User: What is the target?

Expert: It is YdgT, a transcription modulator from Pseudocitrobacter.

User: The binder is a nanobody, and both chains are numbered sequentially, without an antibody scheme.

Target: MTVLDYLLKFRKVSSLDNLEKLYDHLNYSLSDTHELINMYRAADHRRAELVSGGRLFDIGHVPKSVWHYVQ

Starting binder: QVQLVESGGGLVQAGGSLRLSCAASGSTISNRRVGWYRQAPGKQRDFLAVIESNGRTKYADSVKGRFTISRDNAKNTAYLQMNSLKVEDTAVYYCAAFFPNPTYTIYWGQGTQVTVSS

Here is the predicted structure of the unmutated complex.
Amino acid sequence: MTVLDYLLKFRKVSSLDNLEKLYDHLNYSLSDTHELINMYRAADHRRAELVSGGRLFDIGHVPKSVWHYVQ
Amino acid sequence: QVQLVESGGGLVQAGGSLRLSCAASGSTISNRRVGWYRQAPGKQRDFLAVIESNGRTKYADSVKGRFTISRDNAKNTAYLQMNSLKVEDTAVYYCAAFFPNPTYTIYWGQGTQVTVSS
Repeated sequence: MTVLDYLLKFRKVSSLDNLEKLYDHLNYSLSDTHELINMYRAADHRRAELVSGGRLFDIGHVPKSVWHYVQ
Repeated sequence: QVQLVESGGGLVQAGGSLRLSCAASGSTISNRRVGWYRQAPGKQRDFLAVIESNGRTKYADSVKGRFTISRDNAKNTAYLQMNSLKVEDTAVYYCAAFFPNPTYTIYWGQGTQVTVSS
């Protein structure tokens, strides 16, 4: 699955709490290096969307100011 | 520019132990996801372990119970303690640090060779 495929999965949840539950599930169940990396990137992207009040951004287009508040 | 340098690899007999270090410069890794990976000749780079910014860890089944990931934030360094080493653990070992930014940058080290002899 691509970064976009994982992002679409994460976009099905609308809260940080539910995002972290889905992230923990995928992080526990995945073992392939490329799948894990793509999933991690998508999770970081979705965290950025949720801390921006749920605003959706295209991959690679999250403003730098938003990343200040992620983790 | 972030740079990661692995060290601590070498030749070790089966059953032995090694501790790998991943020293970071150019930015702190204390609040980042850091992982360890390995690649044997002709194989894909395999996930081994990750430590999250909050200290939670995940391990591949093949190394669980034998390998421990940790970090020392004061030294800006991550570690992989490898115990009960097996010949099949022979590979080049890489650390990676994940930066949540617009391009989702992952910085990789150059790698350190671990060779486990019977």

Where is the site?

Expert: It is mostly helical. The binder's CDR2 meets target Tyr23, Asp24 and Asn27, CDR1 reaches target Tyr40 and Asp44, and CDR3 lies across target Ile37, Arg41 and Trp67. The framework rests near target Thr33. All structures and outcomes here are computed, not measured.

User: Should the first round's variant, binder Glu52 to Asn with Ser53 to Tyr, be considered a gain of binding?

Expert: No, it is predicted to lose binding, so the start remains the running best. Asn52 still leans on target Tyr23 but lacks the glutamate's hydrogen bonds to that residue and target Asn27. Binder Tyr53 adds a hydrogen bond to target Glu20 and contact with target Arg47. The losses may outweigh the additions, though neither substitution is isolated.

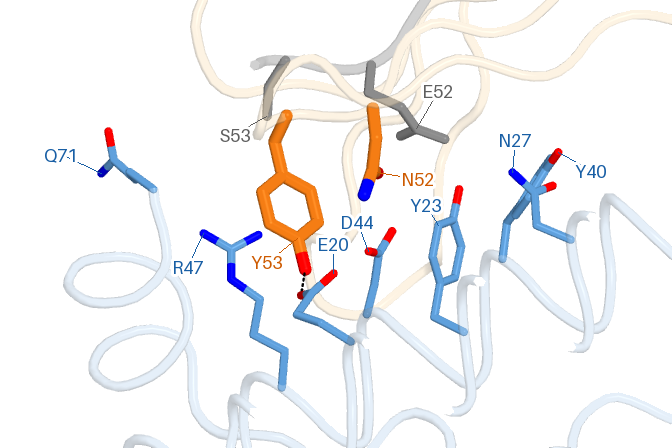
Glu52 to Asn and Ser53 to Tyr, with old side chains gray, new ones orange, and target residues including Glu20, Tyr23, Asn27 and Arg47 blue. Throughout, dashed lines are the polar contacts of just the one model drawn; the text goes by what most predictions agree on, which may be fewer bonds.

User: Tell me if Ser53 to Ile with Arg56 to Lys compromises binding.

Expert: No, predicted binding is about the same, and the pair is not kept. Lysine preserves the arginine's salt bridge to target Asp24, while isoleucine, like serine, only grazes target Gln71.

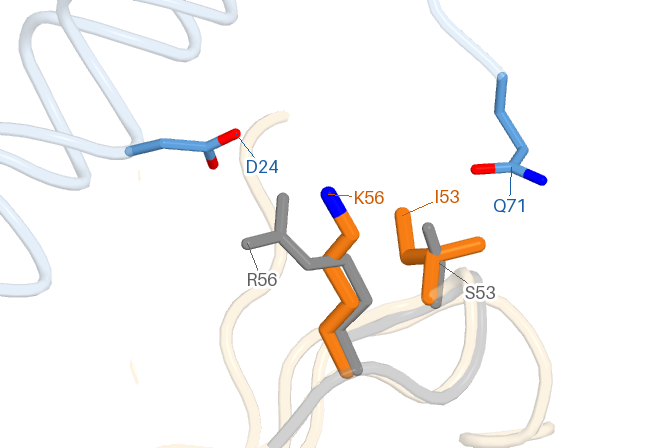
Ser53 to Ile and Arg56 to Lys, with target Asp24 and Gln71.

User: Is Pro100 to Leu a gain-of-affinity substitution?

Expert: Yes, predicted affinity improves, and this becomes the running best. The CDR3 proline sits against target Asp44 and Trp67. Leucine keeps both and reaches target Val70, so fuller hydrophobic packing is a plausible reason. The gain comes although binder Glu52 loses its hydrogen bond to target Asn27.

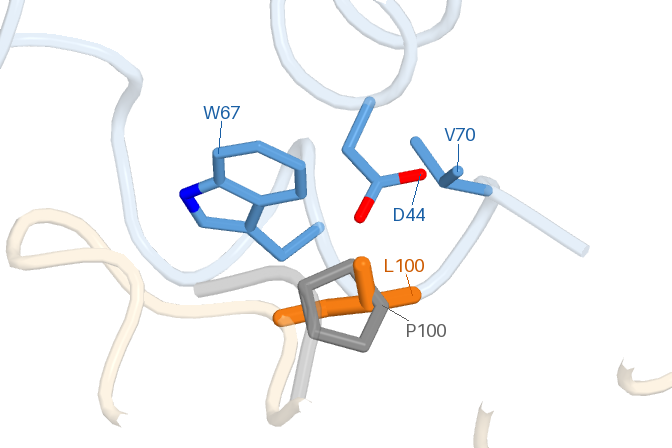
Pro100 to Leu, with target Asp44, Trp67 and Val70.

User: Any binding penalty from Glu52 to Met?

Expert: Yes, a large predicted penalty. The CDR2 glutamate both touches and hydrogen-bonds to target Tyr23, whereas methionine finds no lasting contact. Asparagine also lacks that bond, which suggests that the tyrosine hydroxyl needs a well-placed acceptor.

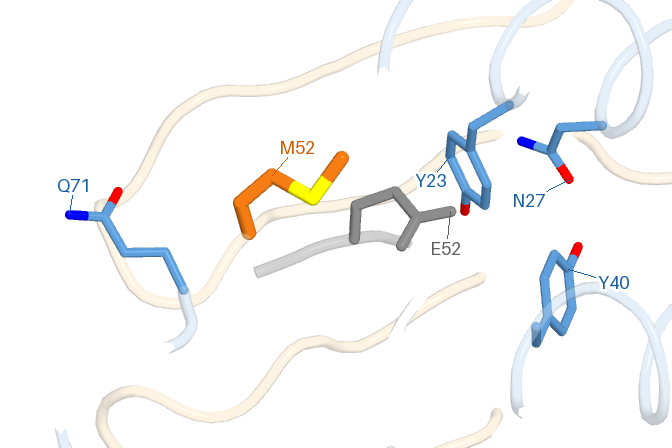
Glu52 to Met, with target Tyr23, Asn27 and Tyr40.

User: Does Asn54 to Lys with Arg56 to Lys favour binding or disfavour it?

Expert: It favours it in the predictions, and both lysines join Leu100 in the running best. Binder Lys54 brushes target Gln71, where asparagine has no stable contact. Binder Arg56 by now pairs with target Glu20 and Asp24, and lysine keeps only the latter salt bridge. These contacts do not explain the gain, and neither substitution can take sole credit.

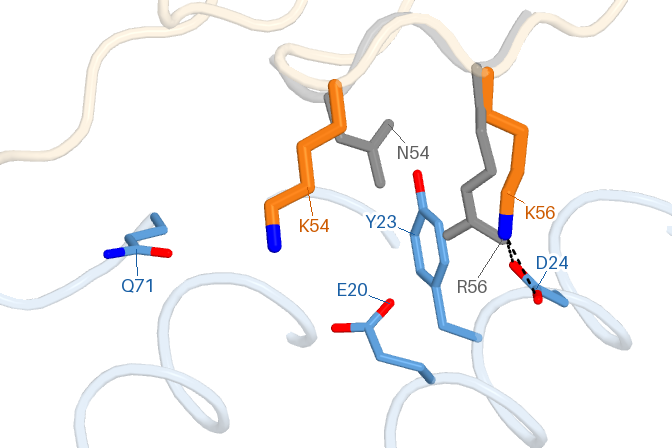
Asn54 to Lys and Arg56 to Lys, with target Glu20, Asp24 and Gln71.

User: Where does the Leu100 to Thr variant stand relative to the running best?

Expert: Far behind in predicted binding. Threonine touches the same target residues, Asp44, Trp67 and Val70, but neighbouring binder Asn101 loses its backbone hydrogen bond to target Trp67. A shorter, polar, beta-branched side chain may fill this patch less well and shift the loop.

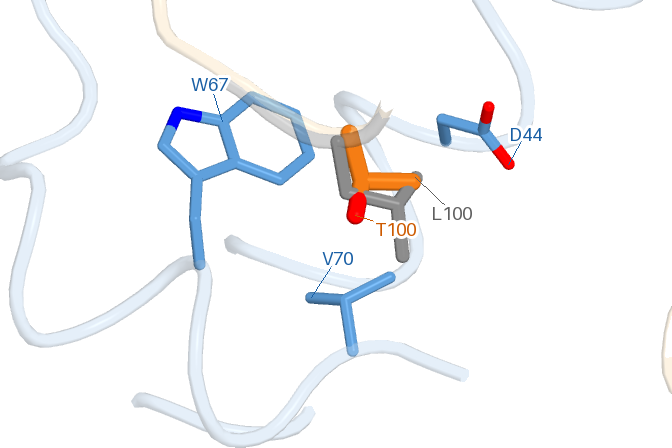
Leu100 to Thr, with target Asp44, Trp67 and Val70.

User: Should Val50 to Ser be considered a gain-of-binding variant?

Expert: No, it is expected to lose a great deal of binding. Either side chain at this CDR2 position only skims target Tyr40, so direct contacts say little. However, binder Tyr104 loses its hydrogen bonds with target Arg41 and Gly60 and its contact with target Ile59. Valine may support the binding surface indirectly.

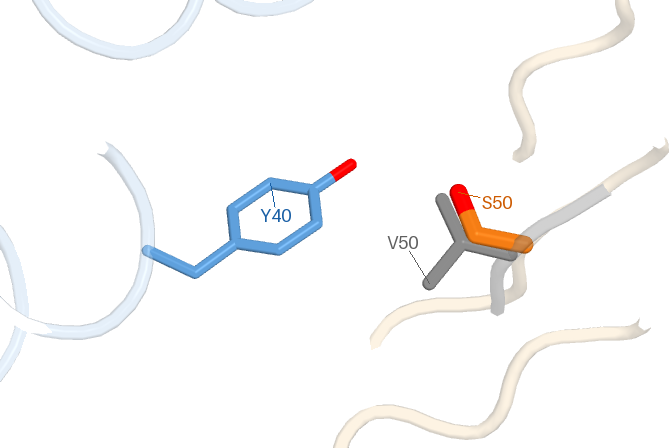
Val50 to Ser, with target Tyr40.

User: Tell me if Phe98 to Tyr with Tyr104 to Phe compromises binding.

Expert: Yes, modelled binding is severely compromised. In CDR3, Tyr98 keeps target Tyr40 but gives up target Ile37. Binder Tyr104 spreads across target Arg41, His45, Ile59, Gly60 and Trp67, whereas phenylalanine meets only Arg41 and makes no hydrogen bonds. Adding a hydroxyl near a hydrophobic patch and removing one from polar partners could both hurt, and this round cannot separate them.

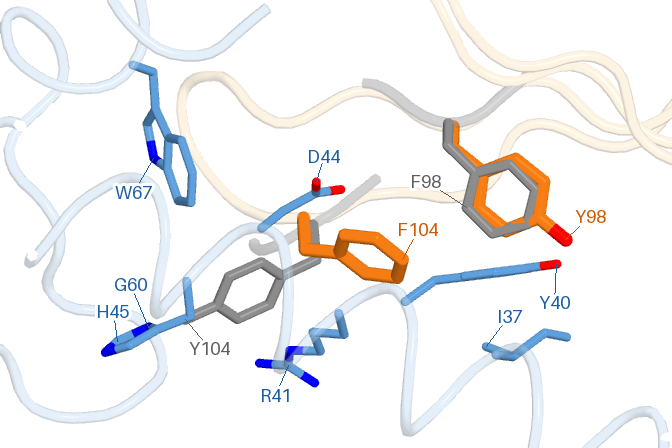
Phe98 to Tyr and Tyr104 to Phe, with target Ile37, Tyr40, Arg41, His45 and Gly60.

User: Is Leu100 to Pro with Asn101 to Thr a gain-of-affinity pair?

Expert: No, it sharply reduces predicted affinity. Proline retains target Trp67 but loses target Asp44 and Val70. Threonine hardly reaches that tryptophan, with which asparagine makes a backbone hydrogen bond. Together they seem to loosen this stretch of CDR3.

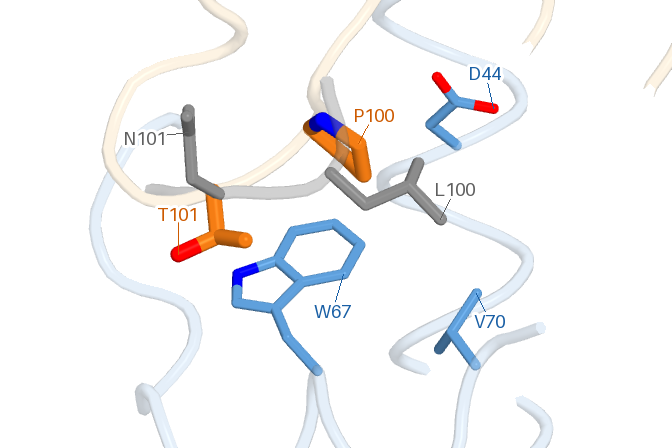
Leu100 to Pro and Asn101 to Thr, with target Asp44, Trp67 and Val70.

User: Any binding penalty from Ser53 to Leu?

Expert: Yes, a heavy one is predicted. Leucine settles against target Gln71, which serine only grazes, but binder Asn101 and Pro102 lose their hold on target Trp67, and binder Tyr104 leaves target Ile59. The binder may shift to accommodate it. Bulk alone is an unlikely explanation, since isoleucine is tolerated here in the earlier pair.

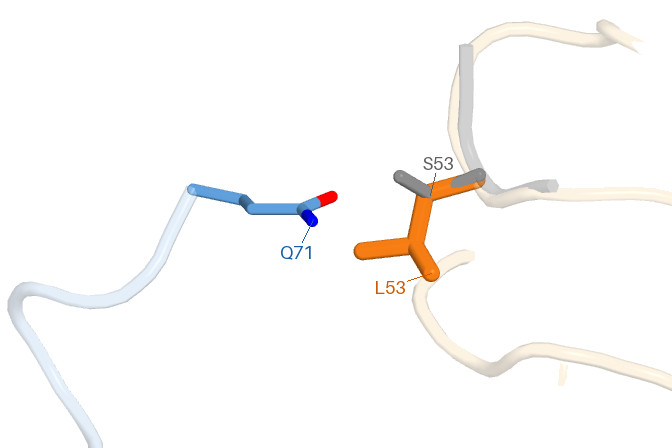
Ser53 to Leu, with target Gln71.

User: Does Asn101 to Phe with Pro102 to Met favour binding or disfavour it?

Expert: It strongly disfavours it, as modelled. Phenylalanine trades the backbone hydrogen bond to target Trp67 for contact with target Lys64. Proline rests on both of those residues, while methionine has no consistent partner. Loop shape may matter more here than added hydrophobic surface.

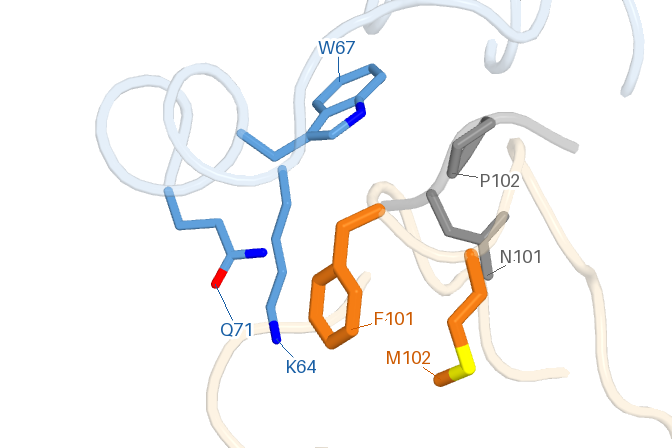
Asn101 to Phe and Pro102 to Met, with the old binder laid onto the new pose beside target Lys64 and Trp67.

User: Where does Leu100 to Pro alone stand relative to the running best?

Expert: Far behind in computed binding. Proline keeps target Asp44 and Trp67 but misses target Val70. Hydrogen bonds from binder Asn101 to target Trp67 and from binder Tyr104 to target Gly60 also disappear. This reversal supports the idea that leucine's reach helps seat the whole loop.

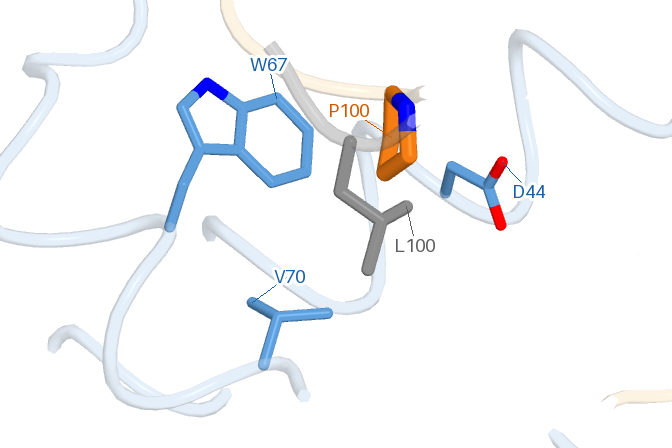
Leu100 to Pro, with target Asp44, Trp67 and Val70.

User: Should Lys58 to His be considered a gain-of-binding variant?

Expert: No, the predicted effect is roughly neutral, and lysine stays. This CDR2 lysine hydrogen-bonds to the backbones of target Asn27 and Leu30 and lies against target Asn27 and Leu36. Histidine keeps the Asn27 interactions and exchanges the others for contact with target Tyr28, apparently an even trade.

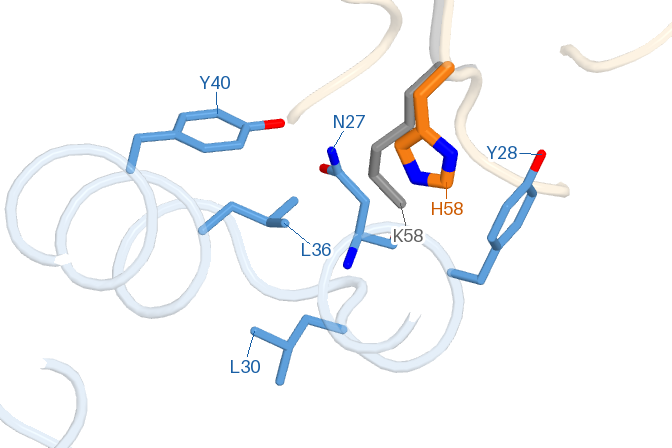
Lys58 to His, with target Asn27, Tyr28, Leu30 and Leu36.

User: Tell me if Arg33 to Tyr compromises binding.

Expert: Yes, predicted binding is badly compromised. The CDR1 arginine lies on target Tyr40 and forms a salt bridge with target Asp44, despite the nearby positive charge of target Arg47. Tyrosine keeps the packing and hydrogen-bonds to Arg47, but the salt bridge goes, as do some CDR3 hydrogen bonds. Pairing with the aspartate seems worth more than relieving the repulsion.

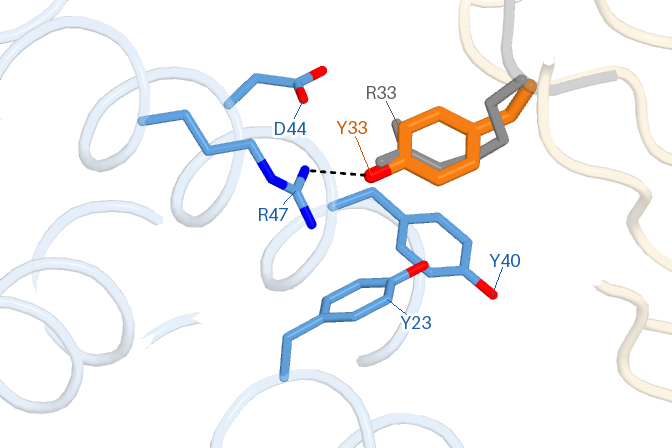
Arg33 to Tyr, with target Tyr40, Asp44 and Arg47.

User: Is Tyr104 to Asn a gain-of-affinity substitution?

Expert: No, it reduces expected affinity. Asparagine holds on to target Arg41 through packing and hydrogen bonds but loses target His45, Ile59, Gly60 and Trp67. It is probably too small to span the surface that the ring covers.

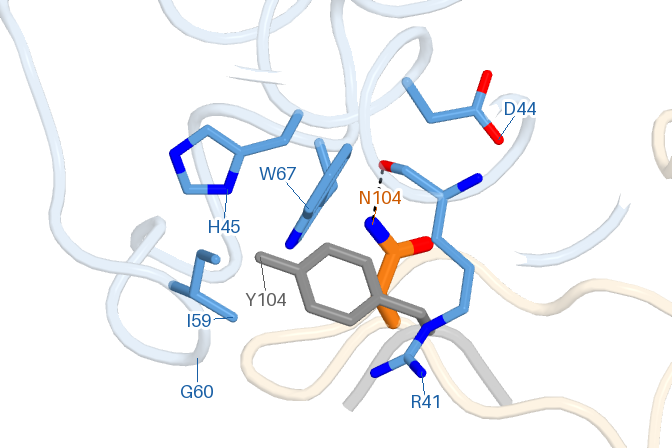
Tyr104 to Asn, with target Arg41, His45, Ile59, Gly60 and Trp67.

User: Any binding penalty from Tyr104 to Met with Ile106 to Leu?

Expert: Yes, the computed penalty is large. Methionine still touches target Arg41, His45 and Trp67, but loses target Ile59 and Gly60 and the hydrogen bond to His45. Further along CDR3, leucine keeps target Ile37 and drops target Arg41. A flexible chain may be a poor replacement for the ring, though either substitution could be responsible.

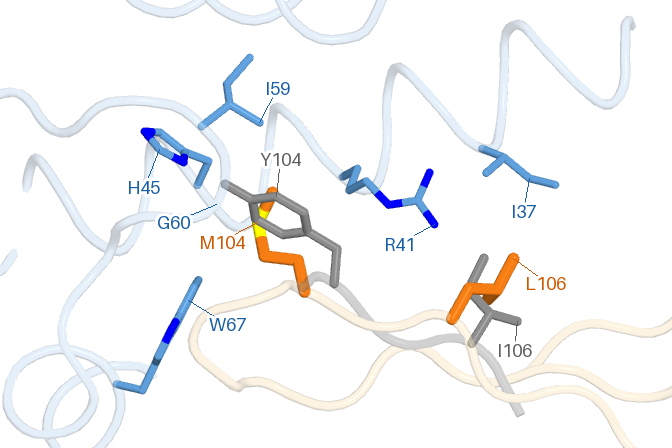
Tyr104 to Met and Ile106 to Leu, with target Ile37, Arg41, His45 and Trp67.

User: Does Tyr104 to Trp favour binding or disfavour it?

Expert: It favours predicted binding and becomes the running best. Tryptophan keeps contact with target Arg41 and Trp67, leaves target His45, Ile59 and Gly60, and instead meets target Tyr40 and Asp44, hydrogen-bonding to the aspartate. Binder Asn101 also gains a hydrogen bond to target His68. Like tyrosine, tryptophan combines a broad ring with a hydrogen-bond donor, which may be what suits this position.

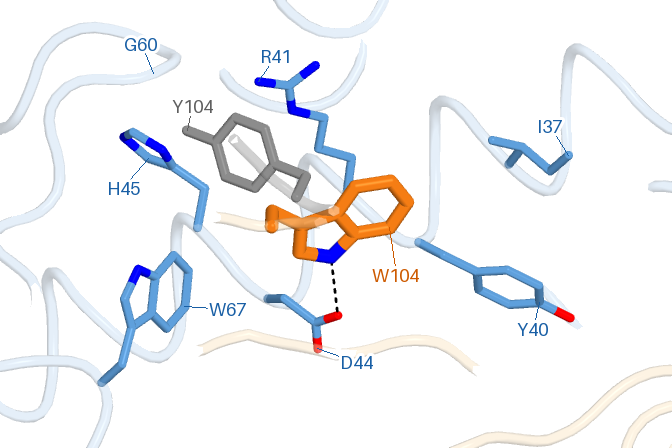
Tyr104 to Trp, with target Tyr40, Arg41, Asp44, His45 and Trp67.

User: Which design is best overall?

Expert: The one carrying Asn54 to Lys, Arg56 to Lys, Pro100 to Leu and Tyr104 to Trp. It is predicted to bind far better than the start, with a confidently modelled interface.

Final binder: QVQLVESGGGLVQAGGSLRLSCAASGSTISNRRVGWYRQAPGKQRDFLAVIESKGKTKYADSVKGRFTISRDNAKNTAYLQMNSLKVEDTAVYYCAAFFLNPTWTIYWGQGTQVTVSS

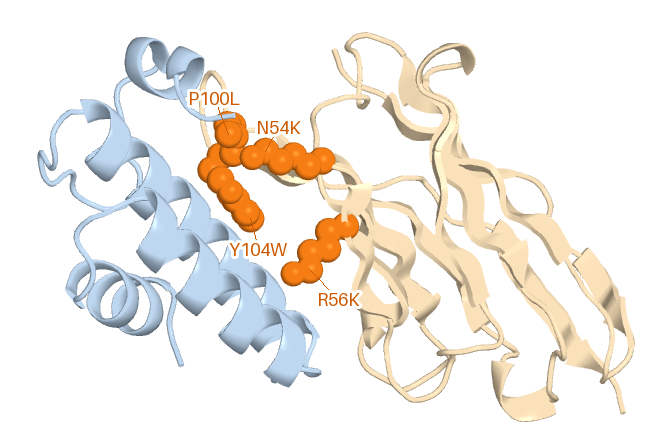
The whole final complex, with the target pale blue, the binder pale orange and the side chains that differ from the start as orange spheres.

User: What does this target want from a binder?

Expert: In CDR3, the predictions favour a hydrophobic side chain at 100 that reaches target Val70, as leucine does, and an aromatic hydrogen-bond donor at 104, preferably tryptophan. Elsewhere they favour arginine at 33 for target Asp44, glutamate at 52 for target Tyr23, and the lysine pair at 54 and 56, with Lys56 facing target Asp24. Binder position 58 accepts lysine or histidine. Binder Phe98, Ile106 and Trp108 cover target Ile37, while framework Tyr37, Arg45 and Phe47 hold target Thr33, though none of these is varied alone.

The predictions argue against proline or threonine at binder position 100, giving up the ring or its donor at 104, removing the charge at 33 or 52, and replacing Asn101 and Pro102 together with large hydrophobic residues. They also disfavour serine at 50 and leucine at 53, so even positions with little direct contact need care.